# Minibinder design against a bacterial GyrI-like domain

The target is a bacterial protein containing a GyrI-like small molecule binding domain.

Target sequence: METKITKSTQVLCATEYLTVQEIGERGEKLCTNIIEEIDKYKLSIVGPWTFVSYGRDGNYDTRFKHEYCVPVENIENYKGIFQIKTLQEIECAFITYQGDLSEENFGGKGYSPLVDSIIKSGRNFTGESREVYHKWVSPESQDNIIEIQFGIK

Starting 92-residue binder: MKELAEVLRRLAEASERGDEEEYERAIRELERLAEEAEDFDEKGIYEFLAEKLKKSRDPEVIRQLLKGVENGQKDQLLRMREAYFASMYRGR

Predicted structure:
Amino acid sequence: METKITKSTQVLCATEYLTVQEIGERGEKLCTNIIEEIDKYKLSIVGPWTFVSYGRDGNYDTRFKHEYCVPVENIENYKGIFQIKTLQEIECAFITYQGDLSEENFGGKGYSPLVDSIIKSGRNFTGESREVYHKWVSPESQDNIIEIQFGIK
Amino acid sequence: MKELAEVLRRLAEASERGDEEEYERAIRELERLAEEAEDFDEKGIYEFLAEKLKKSRDPEVIRQLLKGVENGQKDQLLRMREAYFASMYRGR
């Protein structure tokens, strides 16, 4: 199991309370709007998009907190509708996954091995999880590169 | 959740010795516990464990799950269920 302490990072953030099925659809619109505000206020993107979930549940009726975040600089004049905040350092277990977002591959080759390694370690889950989009093409692409992180304690 | 601990012990022992027939019997017992559970959280835990352990029979994973059950760590079992299902569909 690979672990690390994440780097504290200043982000522009859109917060939603949503179900797991809503993440993609709302994300397309929100990320587009975030990019428009970055251009409007002349912020600089300085790192990969990071999606954060708190108490994420596969039950499609369960709503949880989800944050669409992108690391930014030049925030002094930002007066838009999204939040400037700091993603805090967390200790996490992680895996870097390459491939499509199908349940068989993203779930079976990304999430499942990571969860198994955390269980084997005897460490506890904090309830926070993150997806760091090092490369994003499309849900069907084999070229996406996504780092999956679970907070541990 | 005493019955769960007994079933997990059976699964771990069967997995460690390669006893596929006993493993399958213990899985069916876990599925019965899921069918009979009245508590929503317990039912969810049993269903999660049955689905997971049909697909992955790693005795080290099973032994850690057993330790969690024996130590009364129901909240962590629910967190494990959440993490297991975190890969549900994500259009982006």

The site combines a helical face bearing target Tyr111, Asp116, Ile119 and Lys120 with loops around target Asp57 and Phe125. Every structure and outcome here is computed, not measured. Each candidate modifies the template, the best design so far.

## p.Val61His/p.Leu65Phe/p.Gln73Thr/p.Ser87Ile

Binder Val61 contacts target Asp116 and Lys120, Leu65 meets target Ile119, Gln73 grazes target Asn124, and Ser87 lies against target Gly107 and Tyr111. Predicted engagement is sharply reduced. No reliable pose emerges; larger side chains may crowd the target helix.

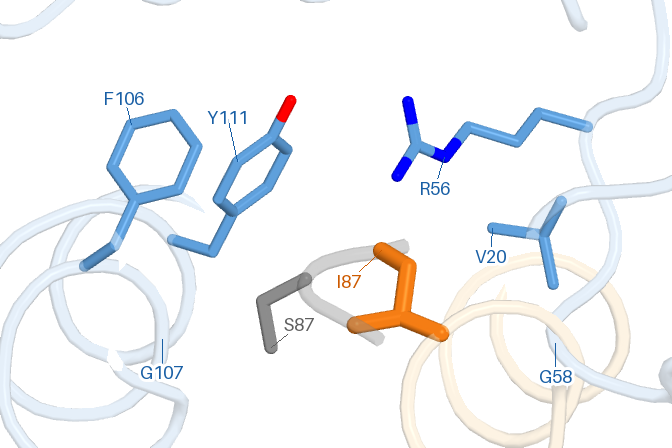
p.Ser87Ile overlaid on the template's pose near target Gly107 and Tyr111, with the old side chain gray, the new orange and target residues blue. In every panel, a dashed line is a polar contact in that particular model; the description keeps to bonds found in a majority of the models.

## p.Phe40Tyr/p.Ser87Leu/p.Tyr89Leu/p.Gly91Ser

Binder Ser87 again changes, with Phe40, which lacks steady contact, and Tyr89 and Gly91, which skim target Val20 and Ile23/Gly24 respectively. This candidate is predicted to underperform the template. Its placement is uncertain, but bulk at 87 is again a suspect.

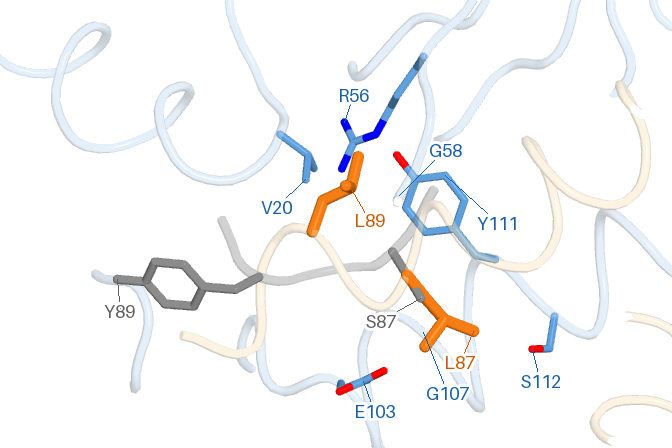
p.Tyr89Leu and p.Ser87Leu overlaid on the template's pose near target Val20, Gly107 and Tyr111.

## p.Asp58Trp/p.Glu60Asp/p.Ser87Asn

Binder Asp58 forms a salt bridge with target Lys120, Glu60 rests on that lysine, and Ser87 faces target Gly107. These substitutions greatly loosen predicted binding. Without a dependable pose, removing the bridging charge and enlarging 87 both remain plausible causes.

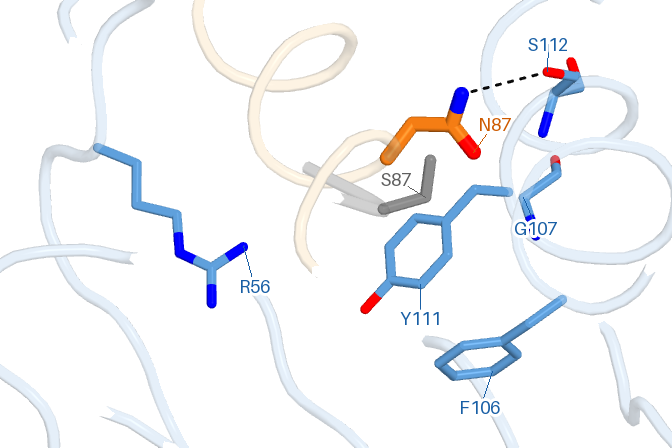
p.Ser87Asn near target Phe106, Gly107 and Tyr111.

## p.Glu60Asp/p.Arg79Ser

Binder Glu60 contacts target Lys120, while Arg79 covers target Phe125 and Gly127. Introducing this pair is expected to lower binding. The model cannot settle on a pose; both shortened side chains may fall short of their partners.

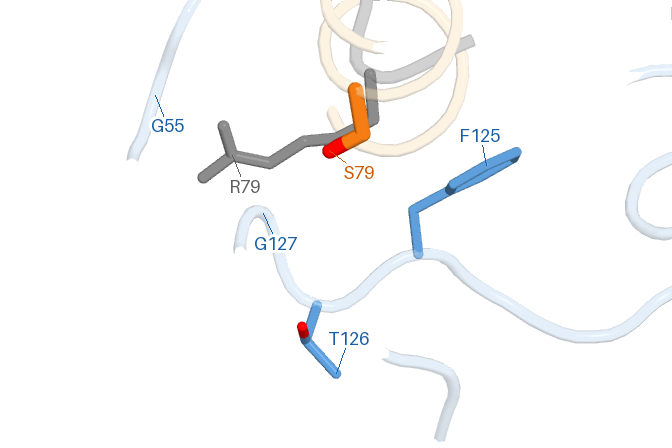
p.Arg79Ser near target Phe125 and Gly127.

## p.Gln64Asn/p.Arg79Leu/p.Ser87Gly/p.Gly91Phe

Binder Gln64 touches target Ile119 and Lys120, and Arg79 target Phe125 and Gly127. Binder Ser87 meets target Gly107 and Tyr111, while Gly91 brushes target Gly24. Modelled engagement is comparable, and the template stays.

Binder Asn64 retains target Ile119, Leu79 keeps the arginine's partners, Gly87 makes only light contact, and Phe91 finds target Leu101. Elsewhere, a salt bridge to target Glu103 appears and one to Asp57 disappears, so gains may offset losses.

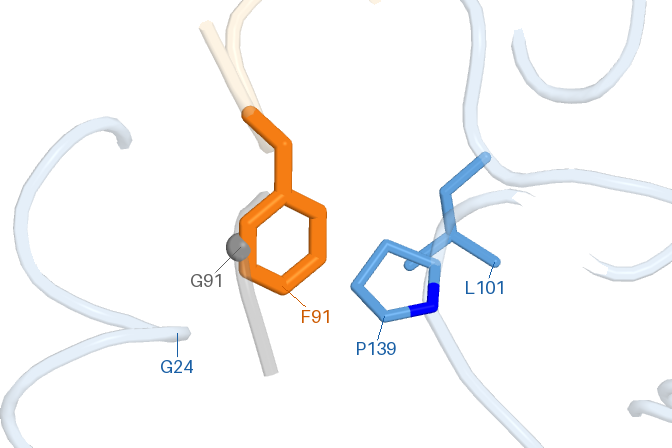
p.Gly91Phe near target Gly24 and Leu101.

## p.Gln76Arg/p.Glu82Pro/p.Phe85Trp

Binder Gln76 touches target Asn124 and hydrogen-bonds to the Phe125 backbone. Binder Glu82 meets target Gly55, and Phe85 grazes target Gly58. The candidate falls far below the template in prediction. No convincing complex forms; proline may distort the binder's last helix, and arginine may not reproduce the hydrogen bond.

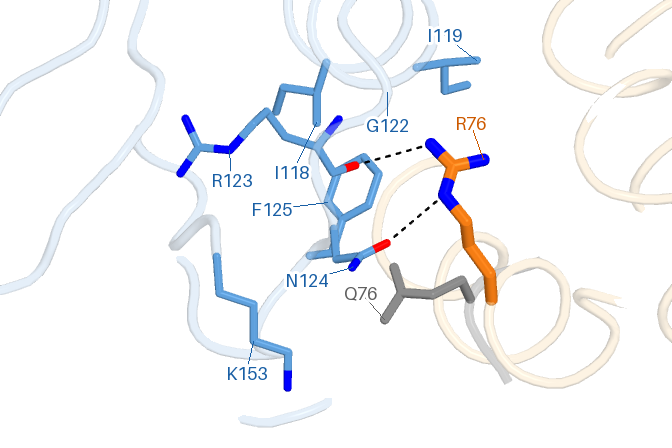
p.Gln76Arg near target Asn124 and Phe125.

## p.Arg79Leu/p.Arg90Ile

Binder Arg79 lies on target Phe125 and Gly127; Arg90 contacts target Leu101 and Phe106 and pairs with Glu131. The substitutions tighten predicted binding, making this the template.

Binder Leu79 preserves its packing, suggesting that this spot needs nonpolar surface more than charge. Binder Ile90 makes little contact, but Arg92 takes over target Leu101 and the Glu131 salt bridge. Neither substitution is isolated.

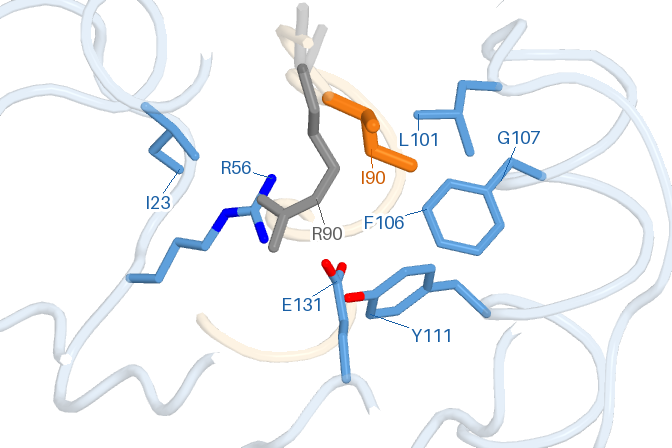
p.Arg90Ile near target Leu101, Phe106 and Glu131.

## p.Lys52Phe/p.Met80Ser/p.Glu82Gly/p.Tyr89Glu

Binder Lys52 pairs with target Asp116, and Met80 contacts target Ile119 and Phe125. Binder Glu82 lies along target Gly55 to Asp57, and Tyr89 touches target Val20 and Tyr60. Introducing these changes raises predicted binding substantially, and all four are carried forward.

Binder Phe52 packs against target Asp116 and Ile119, while Glu89 keeps target Val20 and forms a salt bridge with Arg56. Binder Ser80 and Gly82 touch only lightly. Nonpolar cover for the isoleucine and removal of an acid beside target Asp57 could both help, though credit cannot be divided.

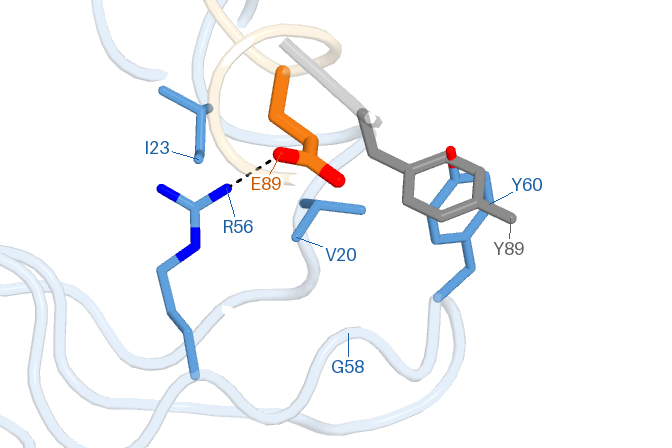
p.Tyr89Glu near target Val20, Arg56 and Tyr60.

## p.Gln76Lys/p.Leu79Lys/p.Arg81Glu/p.Tyr84Val

Binder Gln76 and Leu79 both contact target Phe125, Arg81 hydrogen-bonds to the target Asp57 backbone, and Tyr84 skims target Ser112 and Val115. Predicted engagement drops steeply, leaving no trustworthy pose. Binder Glu81 may repel target Asp57, and position 76 again loses its amide.

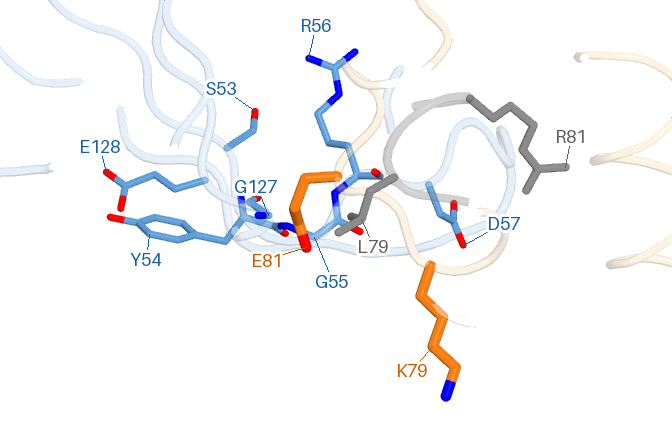
p.Leu79Lys and p.Arg81Glu overlaid on the template's pose near target Gly55, Asp57 and Gly127.

## p.Gly82Asp/p.Ser87Gly/p.Gly91Phe

Binder Gly82 lightly touches target Arg56 to Gly58, Ser87 contacts target Phe106 and Tyr111, and Gly91 grazes target Gly24. This candidate is predicted to underperform the template badly.

Binder Gly87 makes faint contact and Phe91 reaches target Tyr60, but Asp82 presses against target Asp57. Repulsion is a likely cause, consistent with the gain when binder Glu82 was among the residues replaced.

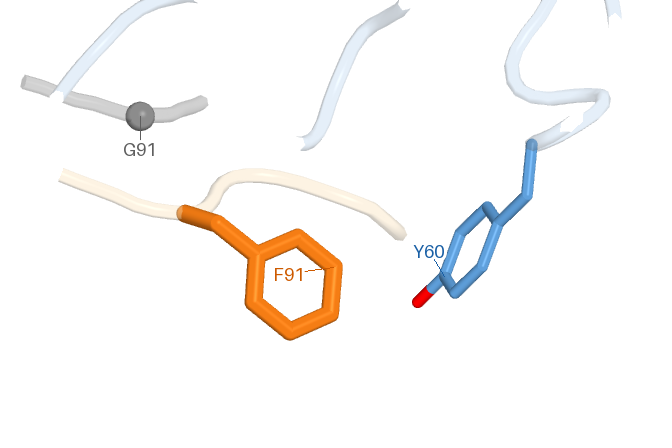
p.Gly91Phe near target Tyr60, with the template overlaid on the candidate's pose.

## p.Ser87Gly/p.Met88Tyr

Binder Ser87 rests on target Phe106 and Tyr111, and Met88 on target Glu103. The pair preserves predicted binding, so the template stays.

Binder Gly87 forms a backbone hydrogen bond with target Gly107, perhaps because glycine allows a closer approach. Binder Tyr88 covers target Glu103 and Gly107 and hydrogen-bonds to Ser112. These additions bring no clear gain, possibly because binder Glu89 loses packing against target Arg56.

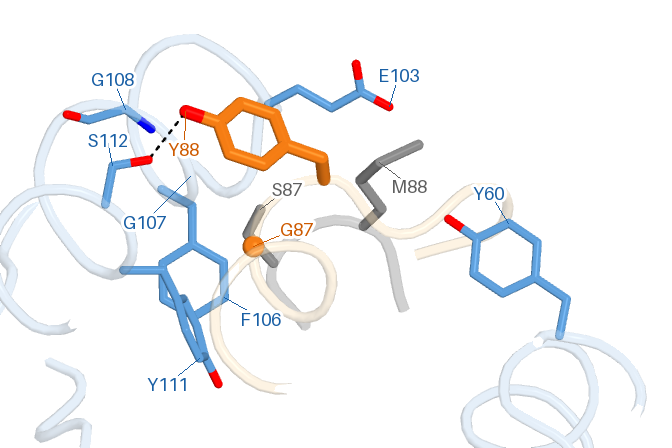
p.Ser87Gly and p.Met88Tyr near target Glu103, Gly107 and Ser112.

## p.Ser87Gly/p.Met88Tyr/p.Gly91Phe

The same substitutions beside target Tyr111 and Glu103 now accompany one at binder Gly91, which skims target Gly24. Introducing all three is expected to raise binding, and they enter the template.

Binder Gly87 and Tyr88 repeat their contacts. Binder Phe91 packs against target Val20, Gln21 and Tyr60, and its backbone hydrogen-bonds to that of target Gly24. Only this substitution differs from the preceding candidate, so it accounts for the gain, probably by covering a largely nonpolar patch. Context matters, since earlier candidates with Phe91 placed it differently and did not improve.

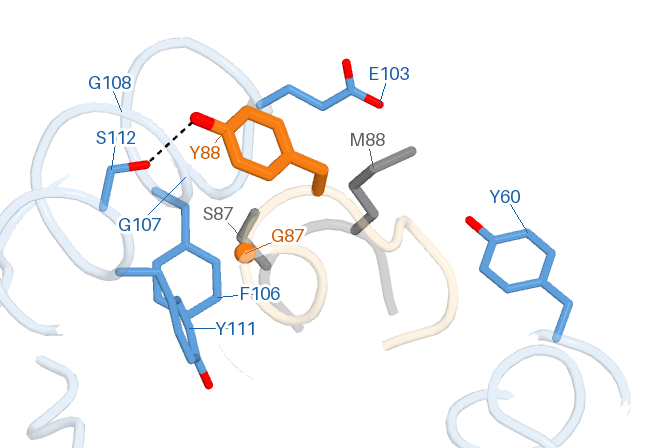
p.Ser87Gly and p.Met88Tyr near target Gly107, Tyr111 and Ser112.

## p.Phe40Arg/p.Gln64Asn

Binder Phe40 touches target Asn59, and Gln64 spans target Ile119, Lys120 and Gly122. Predicted engagement is comparable, and neither change is kept. Binder Arg40 retains the asparagine contact, while Asn64 hydrogen-bonds to the backbone of target Ile119 and Lys120. Either amide seems to suit this helix end.

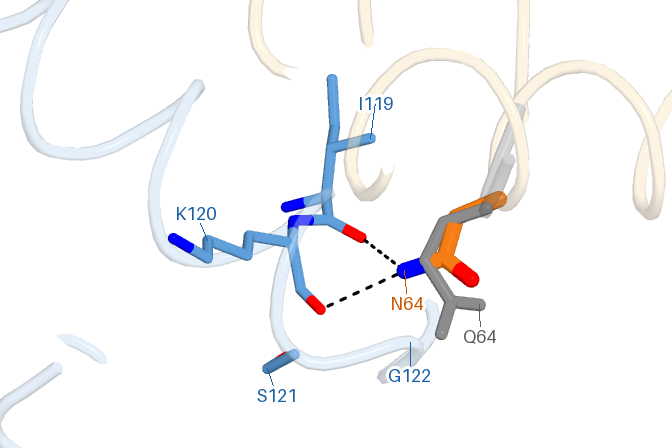
p.Gln64Asn near target Ile119, Lys120 and Gly122.

## p.Phe40Arg/p.Glu60Gln/p.Ile90Arg

Binder Phe40 contacts target Asn59, Glu60 pairs with target Lys120, and Ile90 brushes target Glu103. The candidate matches the template in prediction and does not replace it.

Binder Arg40 adds a salt bridge to target Asp61, perhaps offsetting the one Gln60 gives up while still touching target Lys120. Restored binder Arg90 only grazes target Leu101, suggesting that this position now matters little.

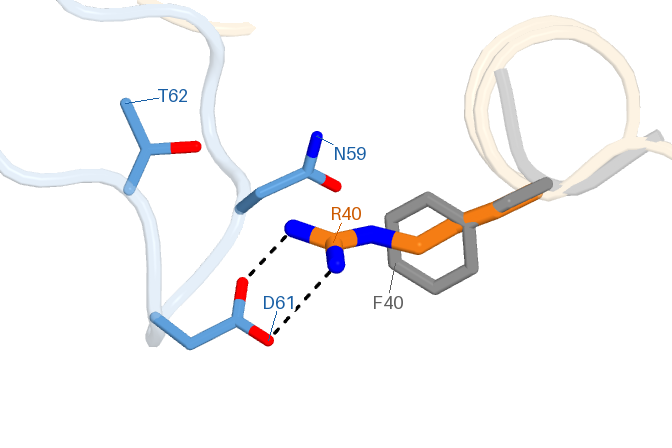
p.Phe40Arg near target Asn59 and Asp61.

## p.Gln64Trp/p.Ser80Trp/p.Phe91Met

Binder Gln64 spans target Ile119 to Gly122, Ser80 skims target Ile119 and Phe125, and Phe91 occupies the target's Val20 patch. These substitutions loosen modelled binding considerably.

Both tryptophans contact target Ile119, but binder Phe52 loses it, and binder Ser56 loses its hydrogen bond to target Asp116. Binder Met91 makes only glancing contact. The large rings may displace better packing, while methionine seems a poor replacement for an aromatic face.

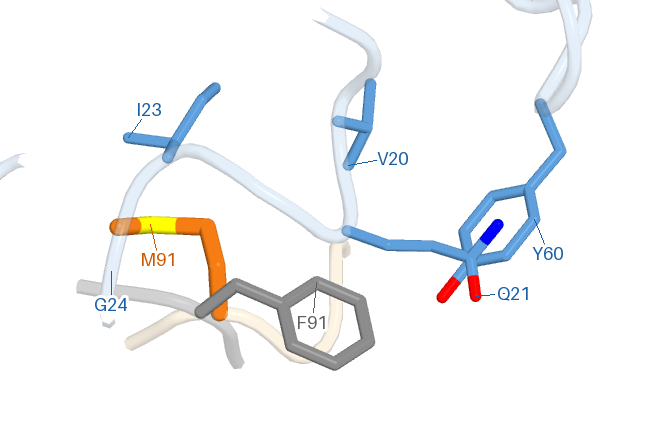
p.Phe91Met near target Val20, Gly24 and Tyr60.

## p.Ser56Asn/p.Gln76Val/p.Phe91Tyr

Binder Ser56 hydrogen-bonds to target Asp116 and Gln76 to the target Phe125 backbone, while Phe91 contacts target Val20, Gln21 and Tyr60. Introducing these changes lowers predicted binding markedly.

Binder Asn56 switches to target Lys120, which loses its salt bridges to binder Asp58 and Glu60. Binder Val76 cannot make the side-chain hydrogen bond. Binder Tyr91 leaves target Gln21 and Tyr60 for Ile23 and a hydrogen bond to Glu131. Any of these shifts could contribute.

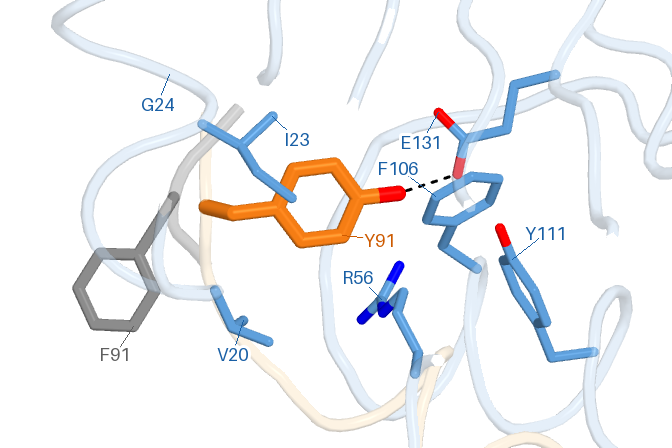
p.Phe91Tyr near target Val20, Ile23 and Glu131.

## The final design and what the target favors

The best design is the template completed by p.Ser87Gly/p.Met88Tyr/p.Gly91Phe. Its modelled interface is confident, and it is predicted to bind far better than the start.

Final sequence: MKELAEVLRRLAEASERGDEEEYERAIRELERLAEEAEDFDEKGIYEFLAEFLKKSRDPEVIRQLLKGVENGQKDQLLLSRGAYFAGYEIFR

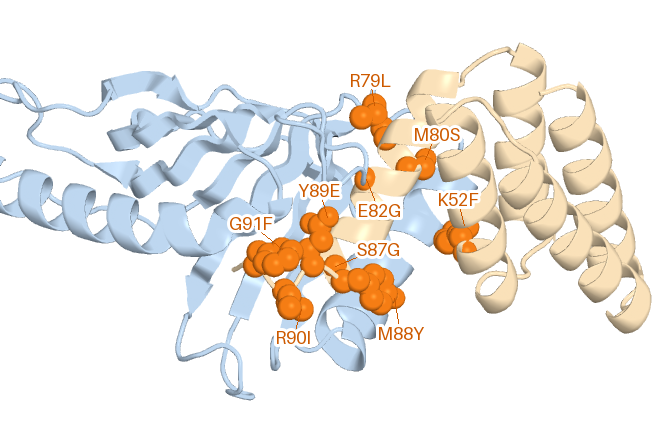
The final complex, with the target pale blue, the binder pale orange and side chains that differ from the start as orange spheres.

The predictions favor nonpolar packing around target Ile119 and Phe125, supplied by binder Phe52, Val61, Leu65, Leu79 and Ala83. They favor phenylalanine at binder 91 against target Val20 and Tyr60, accompanied by Gly87 and Tyr88 beside target Gly107.

Polar partners surround this packing: binder Ser56 for target Asp116, Asp58 and Glu60 for target Lys120, Glu89 for target Arg56, and Arg92 for target Glu131. Binder Gln76 and Arg81 hold the target backbone at Phe125 and Asp57. Binder positions 40 and 90 appear tolerant, as does either amide at 64.

The predictions disfavor side chains larger than serine at binder 87, acids at 81 or 82, tryptophans crowding target Ile119, and replacing binder Gln76. These warnings are inferences, since each substitution came with others.